# Designing a minibinder against ribosomal protein uS5

The target is small ribosomal subunit protein uS5.

Target sequence: MSVDKKPRAAHDSHDLSELLVSVRRVSKVVKGGRRFSFSVLVVVGDEKGRVGCGMGKHAEVSEAKIKAVNAAKKSMIRVYLRESRTLHHDVEAKFCASRVVLRSARVGTGIIAGGSVRAVFEVLGVQDVVAKIIGSSNPHSVIYAVFAAFKNMLSPKQVAGKRSRKVGEVIENR

Starting binder sequence: DEDQRDAEAIASLYVEHRAKHPGNERLQAVQMRNLRGQLRGQFGMSREEADALMEERYAKYEAQ

Predicted starting complex, target first:
């Protein structure tokens, strides 16, 4: 079998972007005092349409972060962006008590999103998007709702349909 | 005392992130904003206190 691709070097030679979305101290009262651990939620991405999220827990915060980053790398997905800038279409999804509505936006809008959702778009490489959170703003629920929304998205070919719809017309309405 | 140690542990994540993403000021700013929110929400810090903790710890890291 002839495979002429270089080995994937994204991790070794890429600026793989990481953002910690949530760092929670978790305490348990035990005999003789309190025992603490940290739970870290991270998003990672290549700013070119690939993004992942992950969570890690450990008594030491740096170890919790390492676990979260490793989990995020294993969960990376591709999101097809219009003009390497925004979403091809509006999409929504629900996860637990959170529902997110993600809308494409015209050039110059910027990222209009709450902090946890903004982190996802930053590492994904989106420049223009509007996001609304309905229900719980818990970062875990919100981030997984966003990823569920990404999995609901149509590819550019699906948005355009065959030749009965203009791709530009669909995009210009946003 | 334990709160202070835990707040400093969270601030150390800021330092690690900034060191790992040199020159990416946009990403660093987003990270600072997120961690500021964590310090304020979990430890009742003002914005100024949270920012000072993170920047002071980074300054110590750079001085090494």
């Amino acid at each position: 079998m002839s495979v002429d691709k270089k080995p994937r070097a994204a991790h070794d030679s890429h600026d793989l972007s990481e953002l910690l979305v949530s760092v929670r101290r978790v305490s348990k009262v035990v005999k003789g005092g309190r025992r603490f651990s940290f739970s870290v939620l991270v998003v990672v991405g290549d700013e070119k349409g690939r993004v992942g999220c992950g969570m890690g827990k450990h008594a030491e915060v740096s170890e919790a972060k390492i676990k979260a980053v490793n989990a995020a790398k294993k969960s990376m997905i591709r999101v097809y962006l219009r003009e390497s800038r925004t979403l091809h279409h509006d999409v929504e999804a629900k996860f637990c008590a959170s529902r997110v509505v993600l809308r494409s936006a015209r050039v110059g809008t910027g990222i209009i999103a709450g902090g946890s959702v903004r982190a996802v778009f930053e590492v994904l490489g989106v420049q223009d998007v509007v996001a609304k959170i309905i229900g719980s703003s818990n970062p875990h629920s919100v981030i997984y709702a966003v990823f569920a929304a990404f999995k609901n998205m149509l590819s550019p070919k699906q948005v355009a349909g065959k030749r009965s719809r203009k791709v530009g017309e669909v995009i210009e309405n946003r | 005392d334990e709160d202070q140690r835990d707040a400093e542990a969270i601030a150390s994540l800021y330092v690690e992130h900034r060191a790992k993403h040199p020159g990416n000021e946009r990403l660093q700013a987003v990270q600072m904003r997120n961690l500021r929110g964590q310090l304020r929400g979990q430890f009742g810090m003002s914005r100024e206190e949270a920012d000072a903790l993170m920047e002071e710890r980074y300054a110590k890291y750079e001085a090494q």

Every structure and binding effect described here is computed, and none has been measured.

## Where the two helices meet the target

Round 1 makes the edit E16Q, and the predicted binding call is a loss. In the binder's first helix, Glu16 forms a hydrogen bond with target Ser62 and a salt bridge with target Lys65. Glutamine keeps the hydrogen bond but has no charge to pair with the lysine, which probably explains the cost. The starting sequence remains the working design.

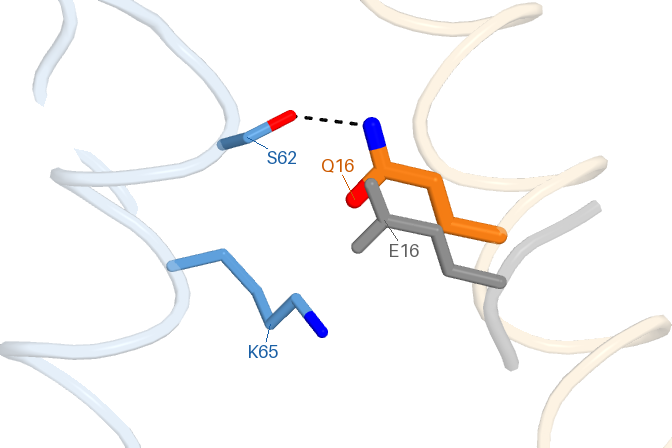
E16Q, with the old side chain in gray, the new one in orange, and target Ser62 and Lys65 in blue. Only one of the repeated predictions is pictured each time, with dashes for its possible hydrogen bonds; the discussion ignores those that don't recur across predictions.

Round 2 tries L35Y in the second helix, and this variant is predicted to bind far more weakly. Leu35 only grazes target Val23, whereas tyrosine rests against target Leu20. Meanwhile, binder Asp6, Ala9 and Ile10 lose packing against the target, suggesting that the bulky ring disturbs the seating of the first helix. Leu35 stays.

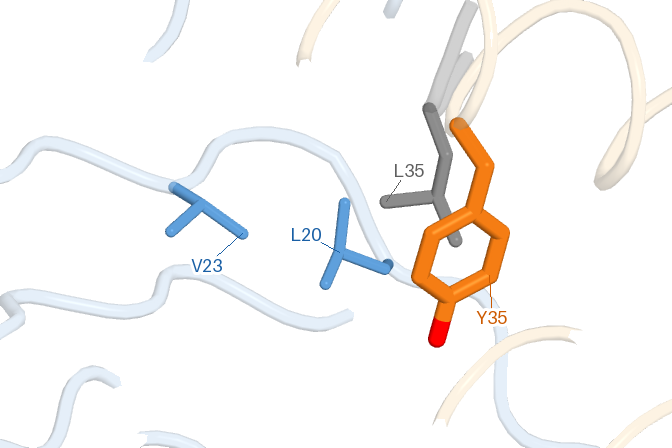
L35Y beside target Leu20 and Val23.

Following Q38F in round 3, the binder is expected to bind more strongly. Binder Gln38, in the second helix, lies against target Ser22 and Val23 and hydrogen-bonds to the Val23 backbone. Phenylalanine gives up that bond and covers target Val23 and Arg24. Nonpolar contact with this strand may more than repay the lost bond. Q38F enters the working design.

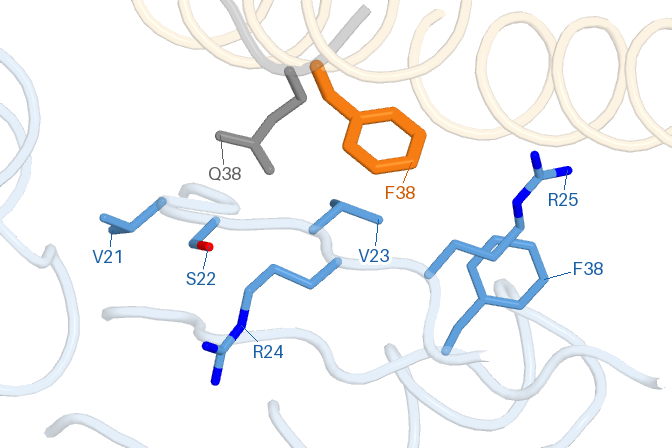
Q38F with the target strand from Val21 to Arg25 and the target's own Phe38.

Round 4 combines V30L, N34L and F38A, and the computed call is a gain. Val30 contacts target Leu19 and Glu122, and the longer leucine also reaches Arg118 and Ala119 on a target helix. Leu34 trades asparagine's hydrogen bond to the target Leu20 backbone for light contact with target Leu20, Val21, Gly115 and Ala119. Ala38 loses the ring's packing and only brushes target Val23, while binder Ile10 and Leu13 regain contact with that valine.

Better nonpolar coverage is a plausible cause, but no single edit can take the credit. All three are carried forward.

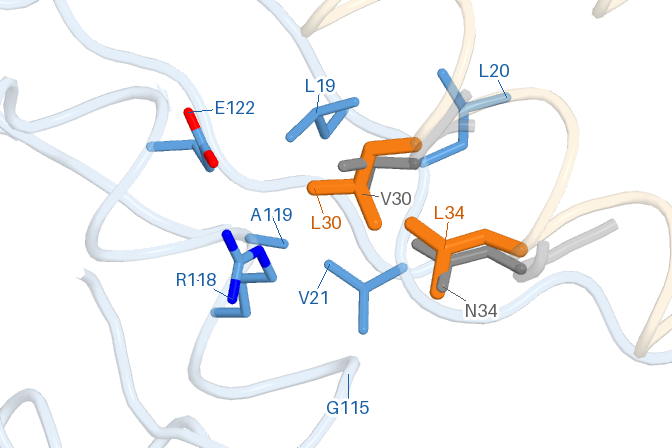
V30L and N34L among target Leu19, Leu20, Val21, Gly115, Arg118, Ala119 and Glu122.

## Along the target strand from Ser17 to Arg25

Round 5 brings D3W, H17F and L30M, and all told the variant is predicted to bind much more weakly. Tryptophan replaces the salt bridge between binder Asp3 and target Arg25 with a glancing contact. Phe17 meets target Leu19 but cannot make histidine's hydrogen bond to the target Glu18 backbone. Met30 keeps leucine's partners except target Ala119. Binder Lys20 also loses its salt bridge to target Glu18, so the damage may come from losing polar links at both ends of the strand. None of these edits is kept.

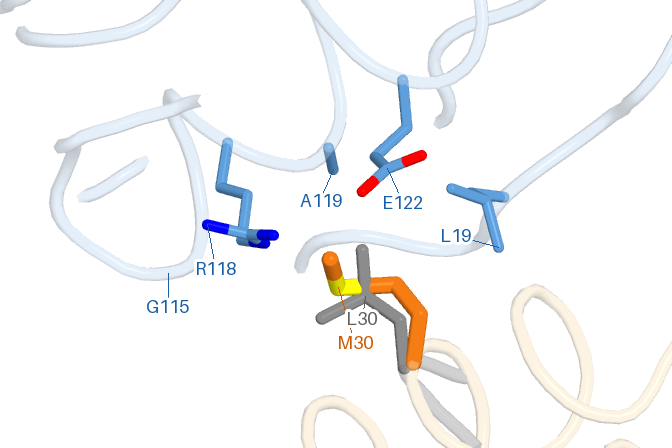
L30M facing target Leu19, Arg118, Ala119 and Glu122.

After K20Y, L27S and F43D in round 6, modelled binding is far weaker. Tyr20 loses lysine's salt bridge and packing with target Glu18. Leu27 sits against target Ser17 and Leu19, whereas the small serine scarcely reaches Leu19. Phe43 leans on target Arg25, but aspartate finds no lasting partner despite its complementary charge. The whole binder shifts, perhaps because several supports go at once, and the edits are dropped.

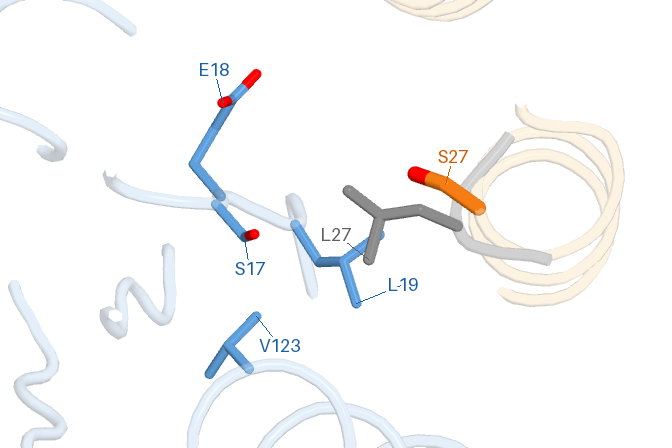
L27S near target Ser17, Glu18, Leu19 and Val123.

For Q42N in round 7, the predicted call is a slight gain. At this position late in the second helix, both amides hydrogen-bond to the backbone of target Val23 and Arg25 and lie against target Arg24. With the shorter asparagine, binder Leu34 settles onto target Val21 and binder Ala38 onto target Val23, although binder Leu13 leaves Val23. The shorter link may let the helix sit closer to the strand. Q42N joins the working design.

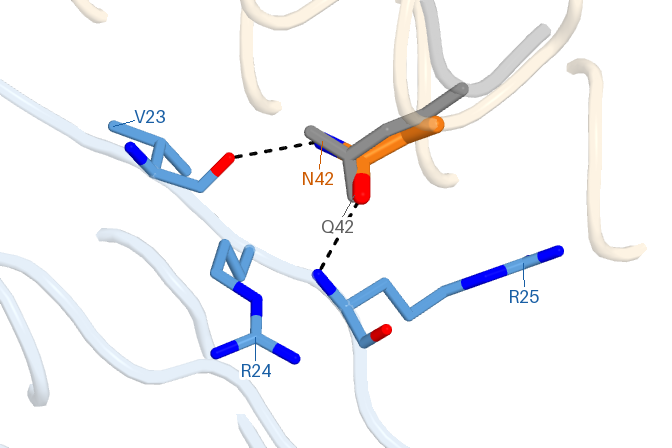
Q42N alongside target Val23, Arg24 and Arg25.

Round 8 places H21Y in the loop between the binder's helices, and the variant is computed to bind about the same. His21 contacts target Glu18 and hydrogen-bonds to its backbone. Tyrosine does both, and adds contact with target Ser17 and a bond to the target Leu16 backbone. Binder Lys20 and Ala38 lose packing, which may cancel those additions. His21 is retained.

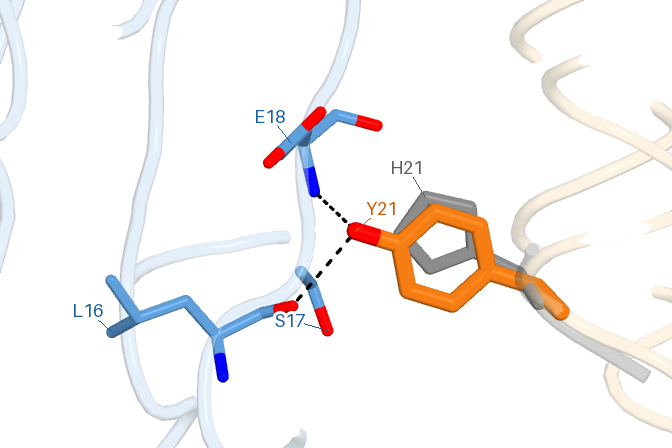
H21Y next to target Leu16, Ser17 and Glu18.

## The faces on either side of the strand

Following D6Q, L13W and F43D in round 9, the binder is expected to bind far more weakly. Gln6 exchanges aspartate's salt bridge with target Arg25 for a hydrogen bond to its backbone, and Asp43 again loses the ring's contact with that arginine. Trp13 keeps leucine's contacts with target Leu20, Val61 and Lys65 and adds target Val23 and Val40, while binder His21 lets go of target Glu18. A poorer hold on Arg25 could be responsible, as could the bulk of tryptophan. The working design is unchanged.

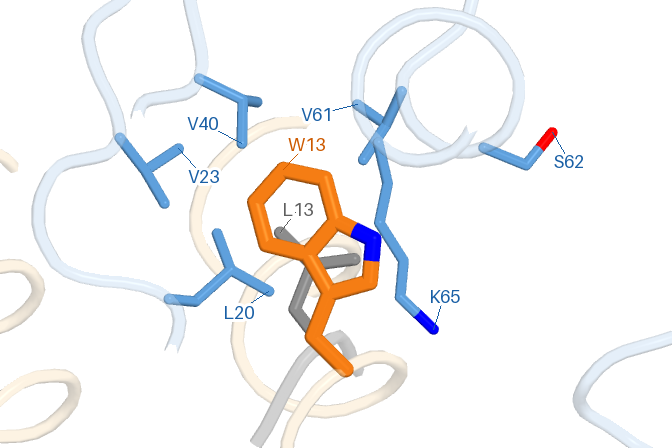
L13W among target Leu20, Val23, Val40, Val61 and Lys65.

Round 10 joins H21V, L30F and A38M, and the modelled call is a large loss. Val21 loses histidine's hydrogen bond and packing with target Glu18. Phe30 touches the same target residues as leucine, and Met38 extends from target Val23 to Val21 and Ser22. Binder Leu34 and Asn42 both lose packing, so the larger side chains may crowd the second helix just as the loop loses its hold. These effects cannot be separated, and all three edits are set aside.

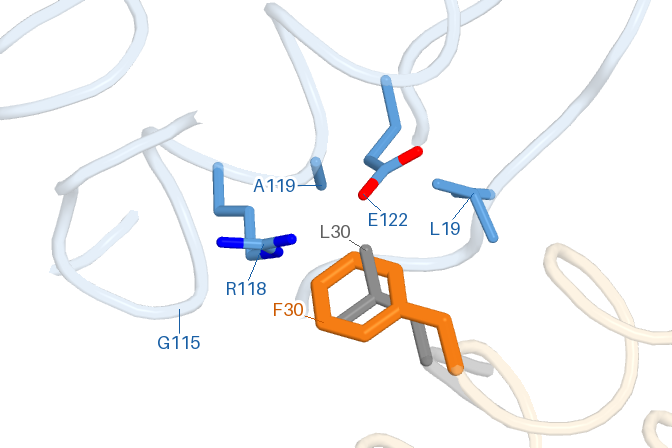
L30F facing target Leu19, Gly115, Arg118, Ala119 and Glu122.

## Around target Leu19 and Val23

Round 11 tests H17F alone, and the variant is predicted to bind much as before. The histidine's hydrogen bond to the target Glu18 backbone again gives way to contact with target Leu19, apparently an even trade. This suggests that H17F by itself does not explain round 5, though the surrounding design now differs slightly. His17 stays.

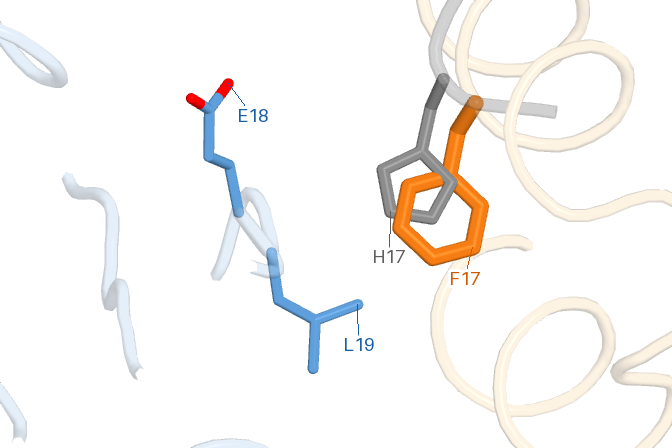
H17F beside target Glu18 and Leu19.

With L27Y in round 12, computed binding is about as strong as before. Near the start of the second helix, tyrosine keeps leucine's contacts with target Ser17 and Leu19. It also reaches target Glu47, Glu122 and Val123, hydrogen-bonding to Glu47 and the Glu122 backbone. However, binder Lys20 and His21 lose contacts with target Glu18, so a richer site here may come at the expense of its neighbors. Leu27 remains.

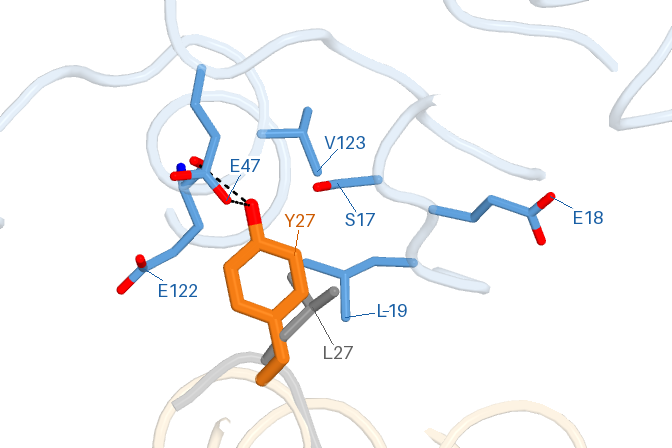
L27Y with target Ser17, Leu19, Glu47, Glu122 and Val123.

The predicted call for A38D in round 13 is essentially no change. Alanine contacts target Val23, and aspartate adds target Ser22 and a hydrogen bond to the Val23 backbone, much like the original glutamine. Binder Leu34 loses contact with target Val21. That loss, or the cost of stripping water from a charged group, may offset the new bond. Ala38 is kept.

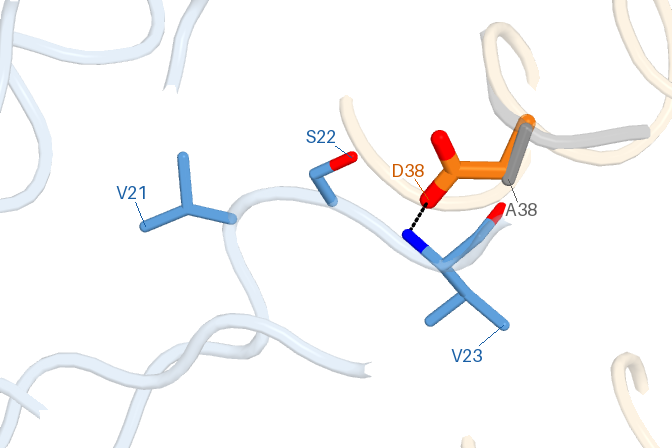
A38D along target Val21, Ser22 and Val23.

## The charged edges

Round 14 introduces A9Q, S12N and L27K, and overall the variant is expected to bind about the same. Gln9 makes fuller contact with target Val61 than alanine does, while neither serine nor asparagine at position 12 steadily engages the target. Lys27 stays against target Leu19, hydrogen-bonds to target Ser17 and forms a salt bridge with target Glu47. Once more, binder Lys20 and His21 lose contacts with target Glu18. The edits are not adopted.

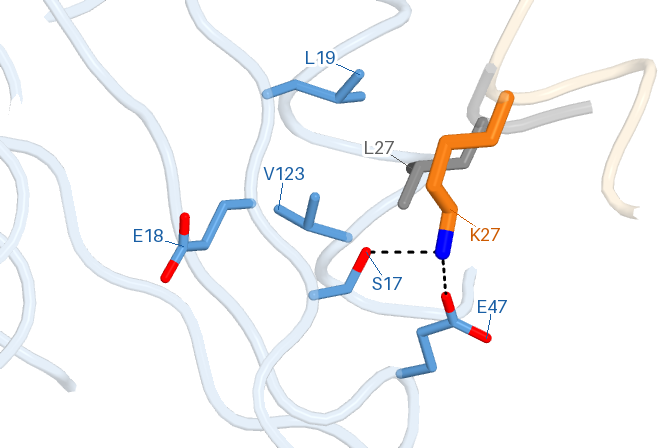
L27K near target Ser17, Leu19 and Glu47.

Following L27R in round 15, predicted binding is again about level. Arginine keeps leucine's contact with target Leu19, hydrogen-bonds to target Ser17 and forms salt bridges with target Glu47 and Glu122. The same contacts with target Glu18 disappear as with tyrosine and lysine, suggesting a recurring trade between a longer residue here and the nearby loop. The working design keeps leucine.

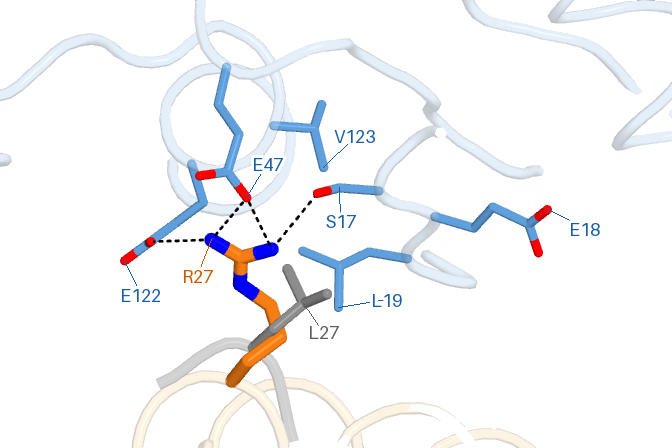
L27R with target Ser17, Leu19, Glu47 and Glu122.

Round 16 combines D6M, N24H and F43D, and the computed call is a loss. Met6 spreads over target Val23, Arg24, Arg25 and Phe38 but lacks aspartate's salt bridge to Arg25. In the binder loop, His24 preserves asparagine's hydrogen bond to target Glu47. Asp43 again gives up phenylalanine's contact with target Arg25. As in round 9, weakened interactions with that arginine are a reasonable but unisolated explanation. These edits are discarded.

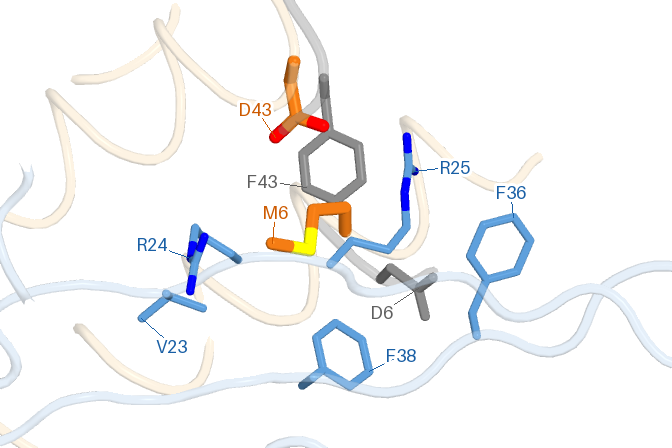
D6M and F43D around target Val23, Arg24, Arg25, Phe36 and Phe38.

## The whole interface

The best design is the working design from round 7, which differs from the start by V30L, N34L, Q38A and Q42N. It is predicted to bind far more strongly than the starting binder, and its interface is modelled with confidence.

Final binder sequence: DEDQRDAEAIASLYVEHRAKHPGNERLQALQMRLLRGALRGNFGMSREEADALMEERYAKYEAQ

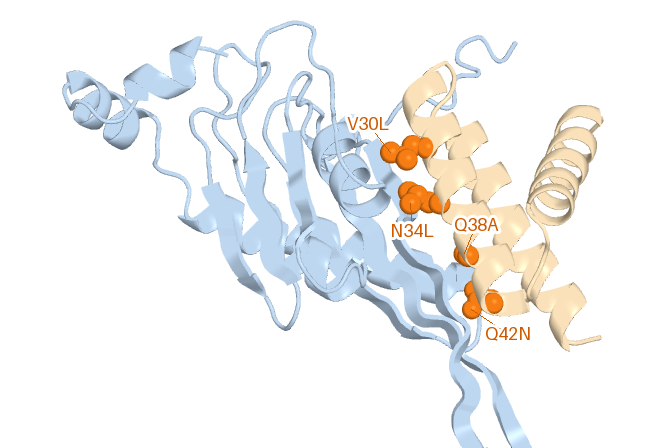
The final complex, with the target in pale blue, the binder in pale orange, and side chains that differ from the start as orange spheres.

The predictions favor a nonpolar center laid along the target strand. Binder Leu30 spans target Leu19 and the helix around target Ala119, binder Leu34 meets target Val21, and binder Ile10 and Ala38 cover target Val23. Binder Leu13 lies between target Leu20 and Val61. Position 38 accepts varied side chains and does not appear to need a hydrogen bond.

Around that center, they favor amides at binder positions 31 and 42 that bond to the strand's backbone, with asparagine slightly preferred at 42. The clearest charge preference is for an acid at binder position 16, facing target Lys65. The best design also surrounds target Arg25 with binder Asp3, Asp6 and Phe43, and holds target Glu18 with binder His17, Lys20 and His21.

The predictions argue against tyrosine at binder position 35 and against neutralizing binder Glu16. They also discourage replacing the partners of target Arg25, although that evidence comes only from combined edits. Extra hydrogen bonds or salt bridges from binder positions 21, 27 and 38 bring no clear predicted gain, so each new contact should be weighed against those lost around it.